Variants of a minibinder against the flavin reductase RutF

The target is the NADH-FMN oxidoreductase RutF from Hyphomicrobiales.

Target sequence: MSFTDREFRDALGQFATGVCVITAEVDGILLGSTVSSFNSVSLAPPLVLFSLARTAQTLPLWLKATHFGVTVLAESQRDLSNRFARGGADKWAGLAPLRGKSGVPLLRGGLVTFECETYATYEGGDHEIILGKVLEFSRSTTTPLLFHGGRYQRLHSDEAIETPPDMDVWLHGW

Starting binder: SAYVDGQLMFFGENGVSKDEFREFIKEYGTPELLEQFEKIAEEQGSDLSFQKYFNQNSDIFFEALNQ

Co-folded model of the target and the binder:
Amino acid sequence: MSFTDREFRDALGQFATGVCVITAEVDGILLGSTVSSFNSVSLAPPLVLFSLARTAQTLPLWLKATHFGVTVLAESQRDLSNRFARGGADKWAGLAPLRGKSGVPLLRGGLVTFECETYATYEGGDHEIILGKVLEFSRSTTTPLLFHGGRYQRLHSDEAIETPPDMDVWLHGW
Amino acid sequence: SAYVDGQLMFFGENGVSKDEFREFIKEYGTPELLEQFEKIAEEQGSDLSFQKYFNQNSDIFFEALNQ
Repeated sequence: MSFTDREFRDALGQFATGVCVITAEVDGILLGSTVSSFNSVSLAPPLVLFSLARTAQTLPLWLKATHFGVTVLAESQRDLSNRFARGGADKWAGLAPLRGKSGVPLLRGGLVTFECETYATYEGGDHEIILGKVLEFSRSTTTPLLFHGGRYQRLHSDEAIETPPDMDVWLHGW
Repeated sequence: SAYVDGQLMFFGENGVSKDEFREFIKEYGTPELLEQFEKIAEEQGSDLSFQKYFNQNSDIFFEALNQ
């Protein structure tokens, strides 16, 4: 390899993402994991993916899951992100999940929820790639929690990409 | 801080070597946390073993680094 793991991770971190918590229930056990790896895959059928490290203690349960939920986190939900990123603590202590139409656990307060049926899983080196077919989703109007440069970020709502003045006149189409 | 929490999340999701994490603790942690880390690093041996420990126990670092 011509680069270090740190160099690669730093380069990967330049791709800005949202932050999601993936949730499931397997054999009566609630699962939840914070990821930045959520992405779209397909419209027909409607597919999404995420990946989990093979070092995750709960990976065997995730591979048994027939359904999972995705909650796209809002800017205000950094604490929830941290909660589901931490190992060694009871992530669900004092937290009652919402239940989707499919019975899948979901979290409150996010921008978007997806209810998914597991579609396929693939090994991807030191991660497992998990695809889901989207059964249902819901949206709310709030701002996202972002992840960039290895840190949580927010949209800067006061800075927009300026439109040139002549473009504005042209767009009116009189 | 948003940077410290984000780095801890990134380390869990993507991995971190013992040497890199030592430097992170030197910059953002305390001498007491560094001493605790060095005991863990000796016990775990390899970077892979440390990464498994981190993913199972990272709560201690989240807590200590947000004091």

All structures and outcomes here are computed predictions, and real binding may differ.

1. Problem: What happens if binder serine 1 changes to valine and glutamate 13 to aspartate? Ser1 grazes target Arg78, while Glu13 rests on target Val35 and hydrogen-bonds to Ser36 and His127. Solution: The mutant comes out far behind the start in the prediction, with no reliable pose. Aspartate may be too short to reach target Ser36, though either change could be responsible.

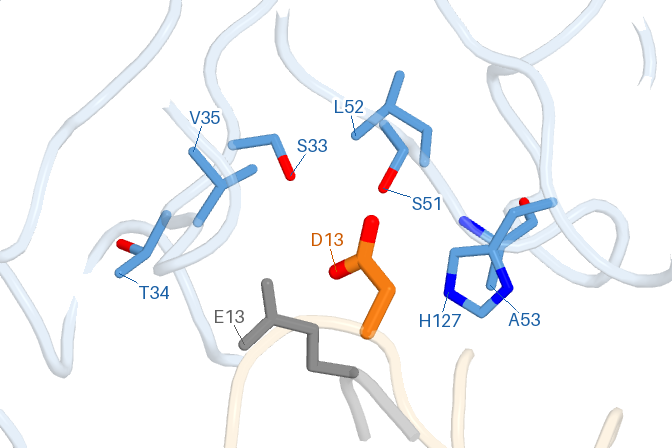
Glutamate 13 to aspartate, overlaid on the earlier pose near target Val35 and His127, with the old side chain gray, the new one orange and target residues blue. Each close-up shows one of several predicted models, with close polar atoms joined by dashes; the text goes by what most predictions agree on, which may be fewer bonds.

2. Problem: What about glycine 15 to asparagine with serine 58 to tyrosine? Their backbones hydrogen-bond to target Arg9 and Gly87, respectively, and the Ser58 side chain also bonds to that glycine. Solution: The pair is predicted to be strongly deleterious. The binder cannot be placed with confidence, perhaps because larger side chains disturb these close backbone approaches.

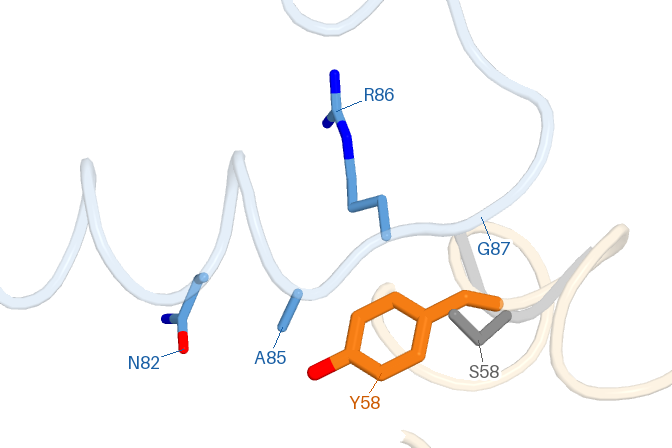
Serine 58 to tyrosine, beside target Arg86 and Gly87.

3. Problem: How does the binder fare with alanine 2 to valine and aspartate 59 to serine? Ala2 brushes target Arg78, Arg151 and Tyr152; Asp59 forms a salt bridge with target Arg86. Solution: It is predicted to bind much more weakly. No dependable pose emerges, but losing the charge pair is a plausible cause.

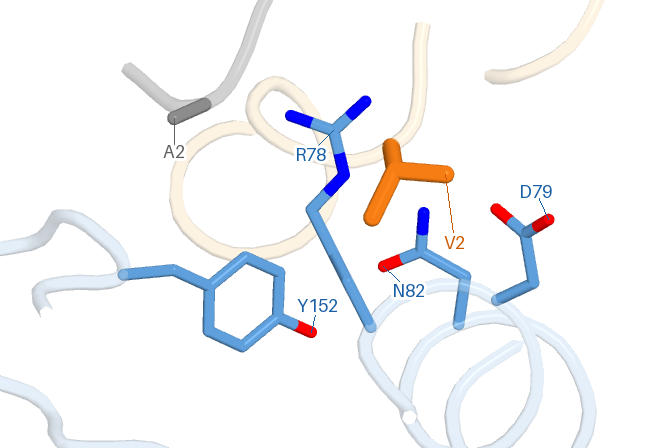
Alanine 2 to valine, overlaid on the earlier pose near target Arg78 and Tyr152.

4. Problem: What follows from methionine 9 to alanine and asparagine 57 to serine? Met9 nestles among target Thr34, Val35, Ala85, Phe147 and Tyr152, while Asn57 skims target Gly87 and Gly88. Solution: This is a poorer predicted binder, so the start remains the running best. Its placement is uncertain, but alanine probably leaves a largely nonpolar pocket underfilled.

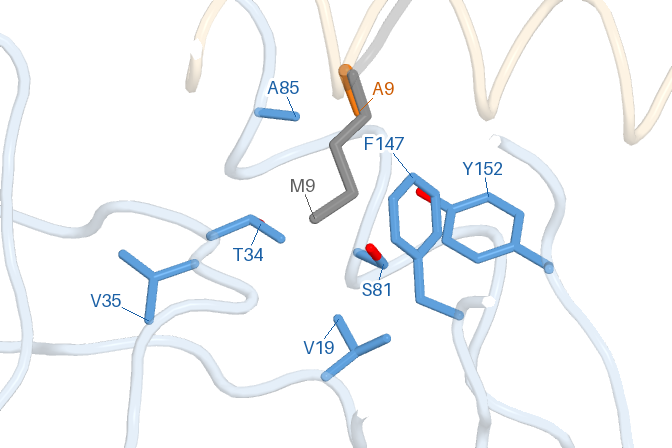
Methionine 9 to alanine, among target Thr34, Val35, Ala85 and Phe147.

5. Problem: What do alanine 2 to aspartate and asparagine 14 to glutamine do? Ala2 makes only light contact around target Arg78, and Asn14 leans on target Arg9. Solution: The mutant comes out far ahead in the prediction and becomes the running best. Asp2 forms a salt bridge with target Arg78, Gln14 makes only glancing contacts, and binder Phe10 and Phe11 newly reach target Leu12 and Arg9, respectively. The charge pair may explain the gain, although neither change is tested alone.

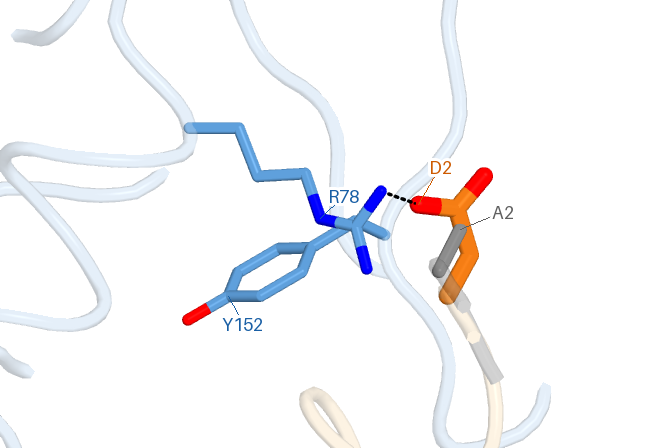
Alanine 2 to aspartate, near target Arg78 and Tyr152.

6. Problem: What if glutamine 7 changes to methionine and methionine 9 to phenylalanine? Gln7 hydrogen-bonds to target Gly150, and Met9 now lies against target Thr34, Ala85 and Phe147. Solution: The pair is predicted to be beneficial, and both changes carry forward. Met7 packs against target Gly150 and retains the backbone bond, while Phe9 adds target Val35 and Ser36 to its neighbours. The ring may fill the pocket more completely.

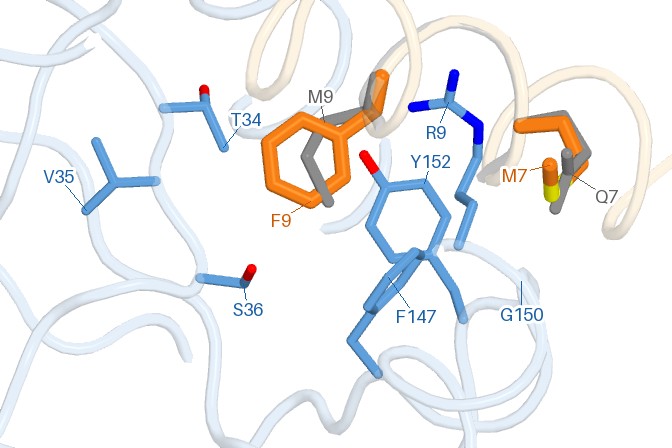
Methionine 9 to phenylalanine and glutamine 7 to methionine, with target Val35, Phe147 and Gly150.

7. Problem: How do glutamine 56 to lysine and phenylalanine 62 to tryptophan, both in the binder's fourth helix, compare? Gln56 contacts target Gln57 and Gly88; Phe62 touches target Arg86. Solution: The mutant is predicted to bind more tightly and becomes the running best. Lys56 keeps the same contacts, whereas Trp62 spans target Asn82, Ala85 and Arg86, suggesting that the broader ring contributes.

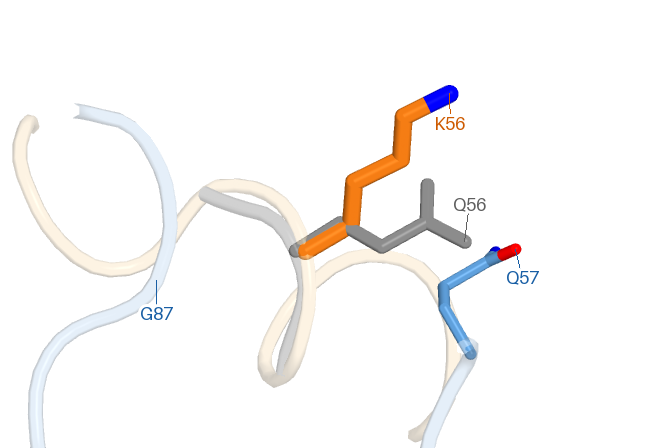
Glutamine 56 to lysine, near target Gln57 and Gly87.

8. Problem: What comes of glycine 6 to leucine and tryptophan 62 to glutamate? Gly6 lightly touches target Phe147, Gly150 and Arg151, while Trp62 covers target Asn82, Ala85 and Arg86. Solution: This is a far poorer predicted binder, with no trustworthy pose. Leucine may crowd a tight spot, and glutamate may fail to replace the ring's packing.

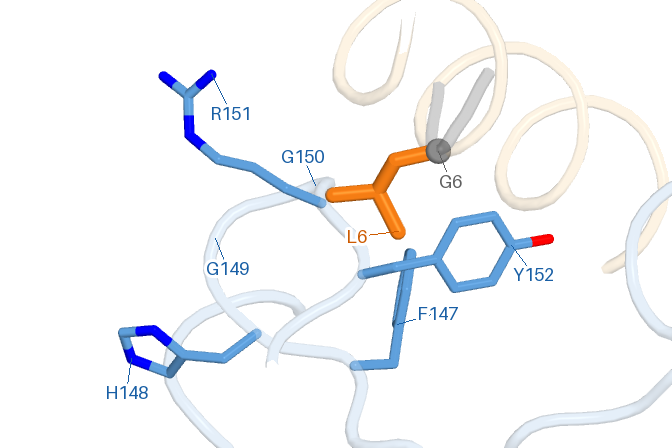
Glycine 6 to leucine, overlaid on the earlier pose near target Phe147, Gly150 and Arg151.

9. Problem: What about glutamine 14 to asparagine with lysine 52 to asparagine? Gln14 now hydrogen-bonds to target Arg9, and Lys52 rests on target Thr55. Solution: The mutant comes out behind in the prediction. Asn52 keeps its contact, but Asn14 loses the hydrogen bond, so its shorter reach may be the cost.

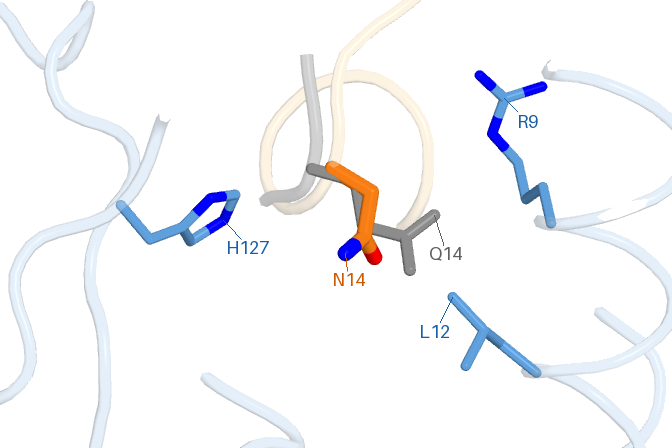
Glutamine 14 to asparagine, near target Arg9, Leu12 and His127.

10. Problem: What is the effect of phenylalanine 10 to glutamine and tryptophan 62 to phenylalanine? Phe10 lies against target Arg9, Leu12, Gly13 and Phe147, and Trp62 against target Asn82, Ala85 and Arg86. Solution: Weaker binding is predicted. Gln10 retains only target Arg9 and Phe147, Phe62 retains only target Arg86, and binder Met7 leaves target Gly150. Reduced packing is a likely reason.

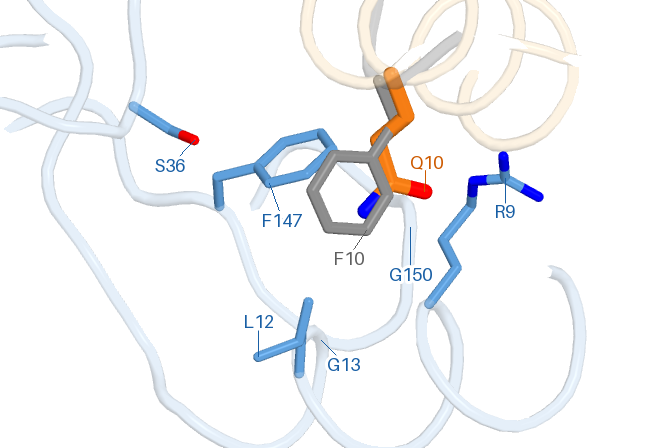
Phenylalanine 10 to glutamine, with target Arg9, Leu12, Gly13 and Phe147.

11. Problem: What happens with aspartate 2 to serine and phenylalanine 9 to tyrosine? Asp2 pairs with target Arg78, and Phe9 occupies the pocket around target Val35 and Phe147. Solution: These changes are predicted to be strongly deleterious. Tyr9 gains hydrogen bonds to target Ser36, but the salt bridge disappears, as does the bond from binder Gln14 to target Arg9. Those losses, or the cost of burying a hydroxyl, may outweigh the new bonds.

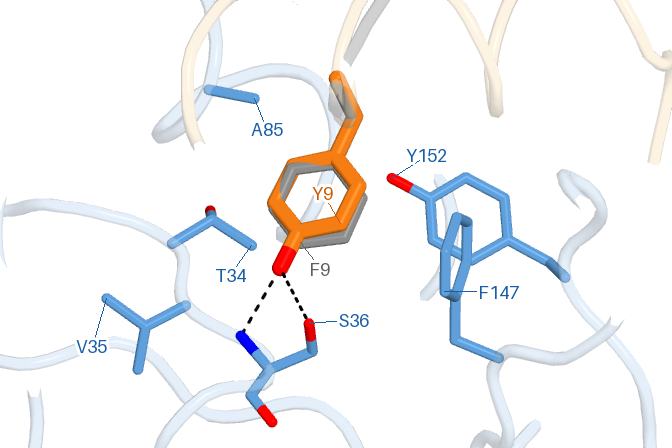
Phenylalanine 9 to tyrosine, among target Val35, Ser36, Ala85 and Phe147.

12. Problem: How does the binder respond to phenylalanine 11 to arginine and glutamine 14 to asparagine? Both old residues contact target Arg9. Solution: It comes out far behind in the prediction and finds no convincing pose. Placing one arginine near another may add repulsion to the effect of shortening residue 14.

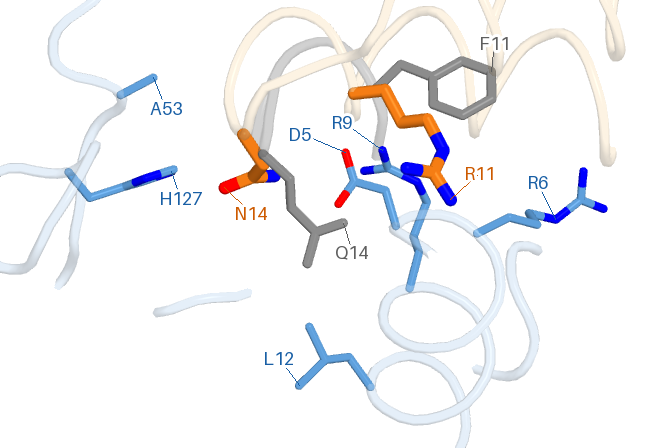
Glutamine 14 to asparagine and phenylalanine 11 to arginine, overlaid on the earlier pose near target Arg6 and Arg9.

13. Problem: What if methionine 7 changes to lysine and phenylalanine 10 to glutamine? Met7 contacts target Gly150, while Phe10 covers target Arg9, Leu12, Gly13 and Phe147. Solution: The pair is predicted to be neutral and is not kept. Gln10 again packs less, while Lys7 forms a salt bridge with target Asp10, despite the like charge of nearby Arg9. Gains and losses may cancel.

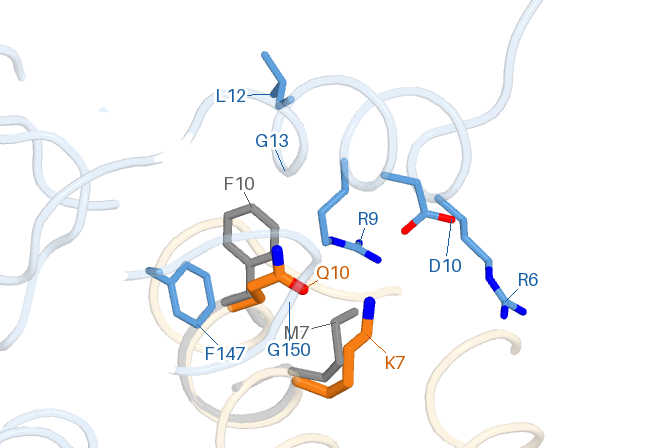
Phenylalanine 10 to glutamine and methionine 7 to lysine, with target Arg9, Asp10 and Phe147.

14. Problem: What do phenylalanine 10 to lysine and lysine 52 to tyrosine do? Phe10 sits in the patch around target Leu12 and Phe147, and Lys52 touches target Thr55. Solution: Predicted binding is about the same, so the running best stands. Tyr52 preserves its contact, and Lys10 stays against target Phe147 while hydrogen-bonding to Ser36, possibly offsetting lost packing.

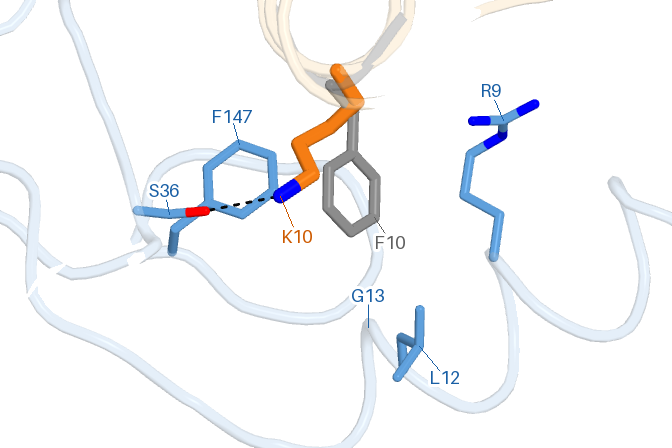
Phenylalanine 10 to lysine, near target Leu12, Ser36 and Phe147.

15. Problem: What follows from lysine 52 to glutamine and asparagine 55 to glutamine? Lys52 packs against target Thr55, and binder Asn55 hydrogen-bonds to it. Solution: The mutant comes out roughly level in the prediction and is set aside. Gln52 keeps its contact, while Gln55 trades the bond for packing against target Thr55 and Ala56, suggesting a tolerant region.

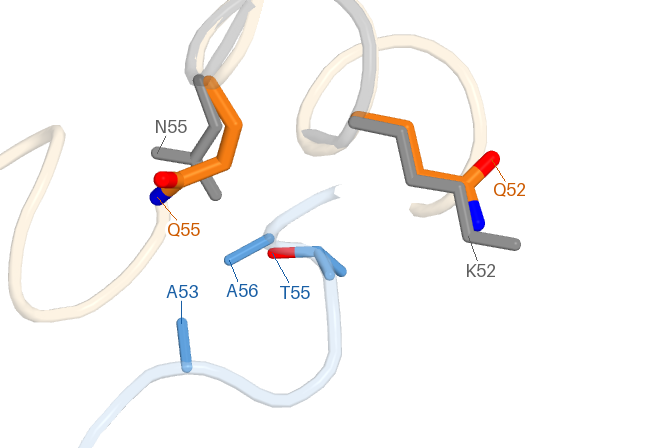
Asparagine 55 to glutamine and lysine 52 to glutamine, beside target Thr55 and Ala56.

16. Problem: What about phenylalanine 11 to valine with lysine 56 to glycine? Phe11 leans on target Arg9; Lys56 touches target Gln57 and shares a backbone bond with Gly88. Solution: The combination is predicted to be deleterious. Val11 still reaches target Arg9, though binder Gln14 loses its bond there. Gly56 keeps the backbone bond but loses target Gln57, and glycine may also loosen the helix.

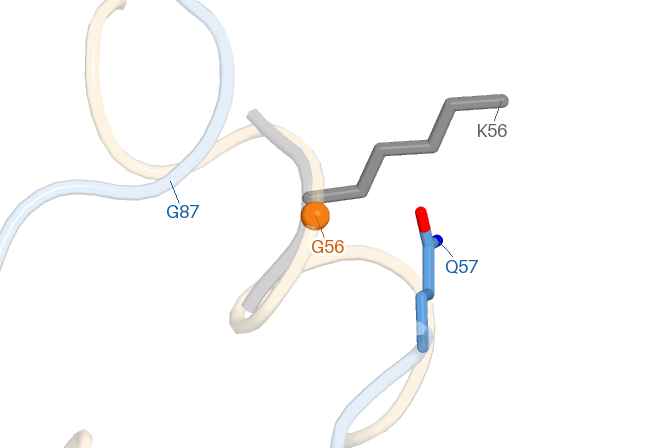
Lysine 56 to glycine, near target Gln57 and Gly87.

17. Problem: How do glutamate 13 to leucine and leucine 48 to valine fare? Glu13 hydrogen-bonds to target Ser36, Ser37 and His127, while Leu48 grazes target Thr55. Solution: The mutant is predicted to bind more weakly. Val48 remains marginal, and Leu13 contacts target Val35 and His127 but loses the serine bonds. That site probably prefers a polar side chain.

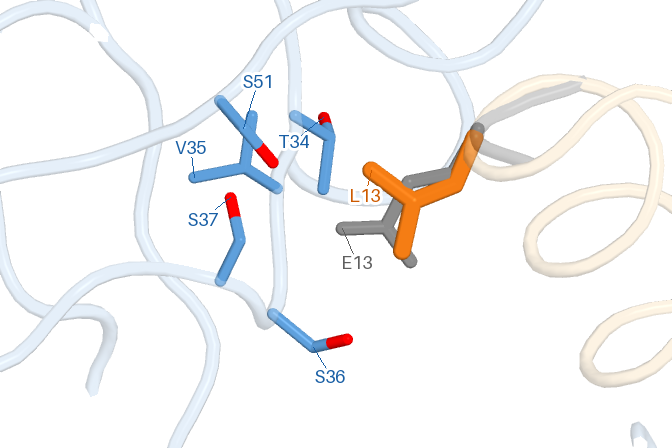
Glutamate 13 to leucine, beside target Val35, Ser36 and Ser37.

The best design overall is mutant 7, which carries the changes from mutants 5, 6 and 7 and comes out far ahead of the start in the prediction, with a confidently modelled interface.

Final binder: SDYVDGMLFFFGEQGVSKDEFREFIKEYGTPELLEQFEKIAEEQGSDLSFQKYFNKNSDIFWEALNQ

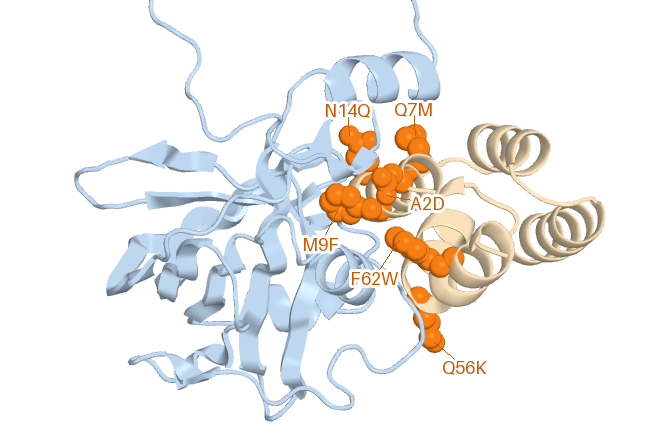
The final complex, with the target pale blue, the binder pale orange and side chains that differ from the start as orange spheres.

In the binder's first helix, the predictions favor an acidic residue at position 2 facing target Arg78, phenylalanine at 9 in the pocket by target Val35 and Phe147, glutamate at 13 for target Ser36 and Ser37, and glutamine at 14 for target Arg9. In the fourth helix, they favor Lys56, Ser58 and Asp59 along the target loop from Arg86 to Gly88, with a broad ring such as tryptophan at 62. Binder positions 52 and 55 look more permissive, and 7 and 10 can accept polar residues when new contacts appear to compensate.

Because changes come in pairs, individual preferences remain inferences. With that caution, the predictions favor avoiding bulk at binder positions 6, 15 and 58, alanine or tyrosine at 9, positive charge at 11, shorter side chains at 13 and 14, glycine at 56, and loss of the acids at 2, 13 and 59.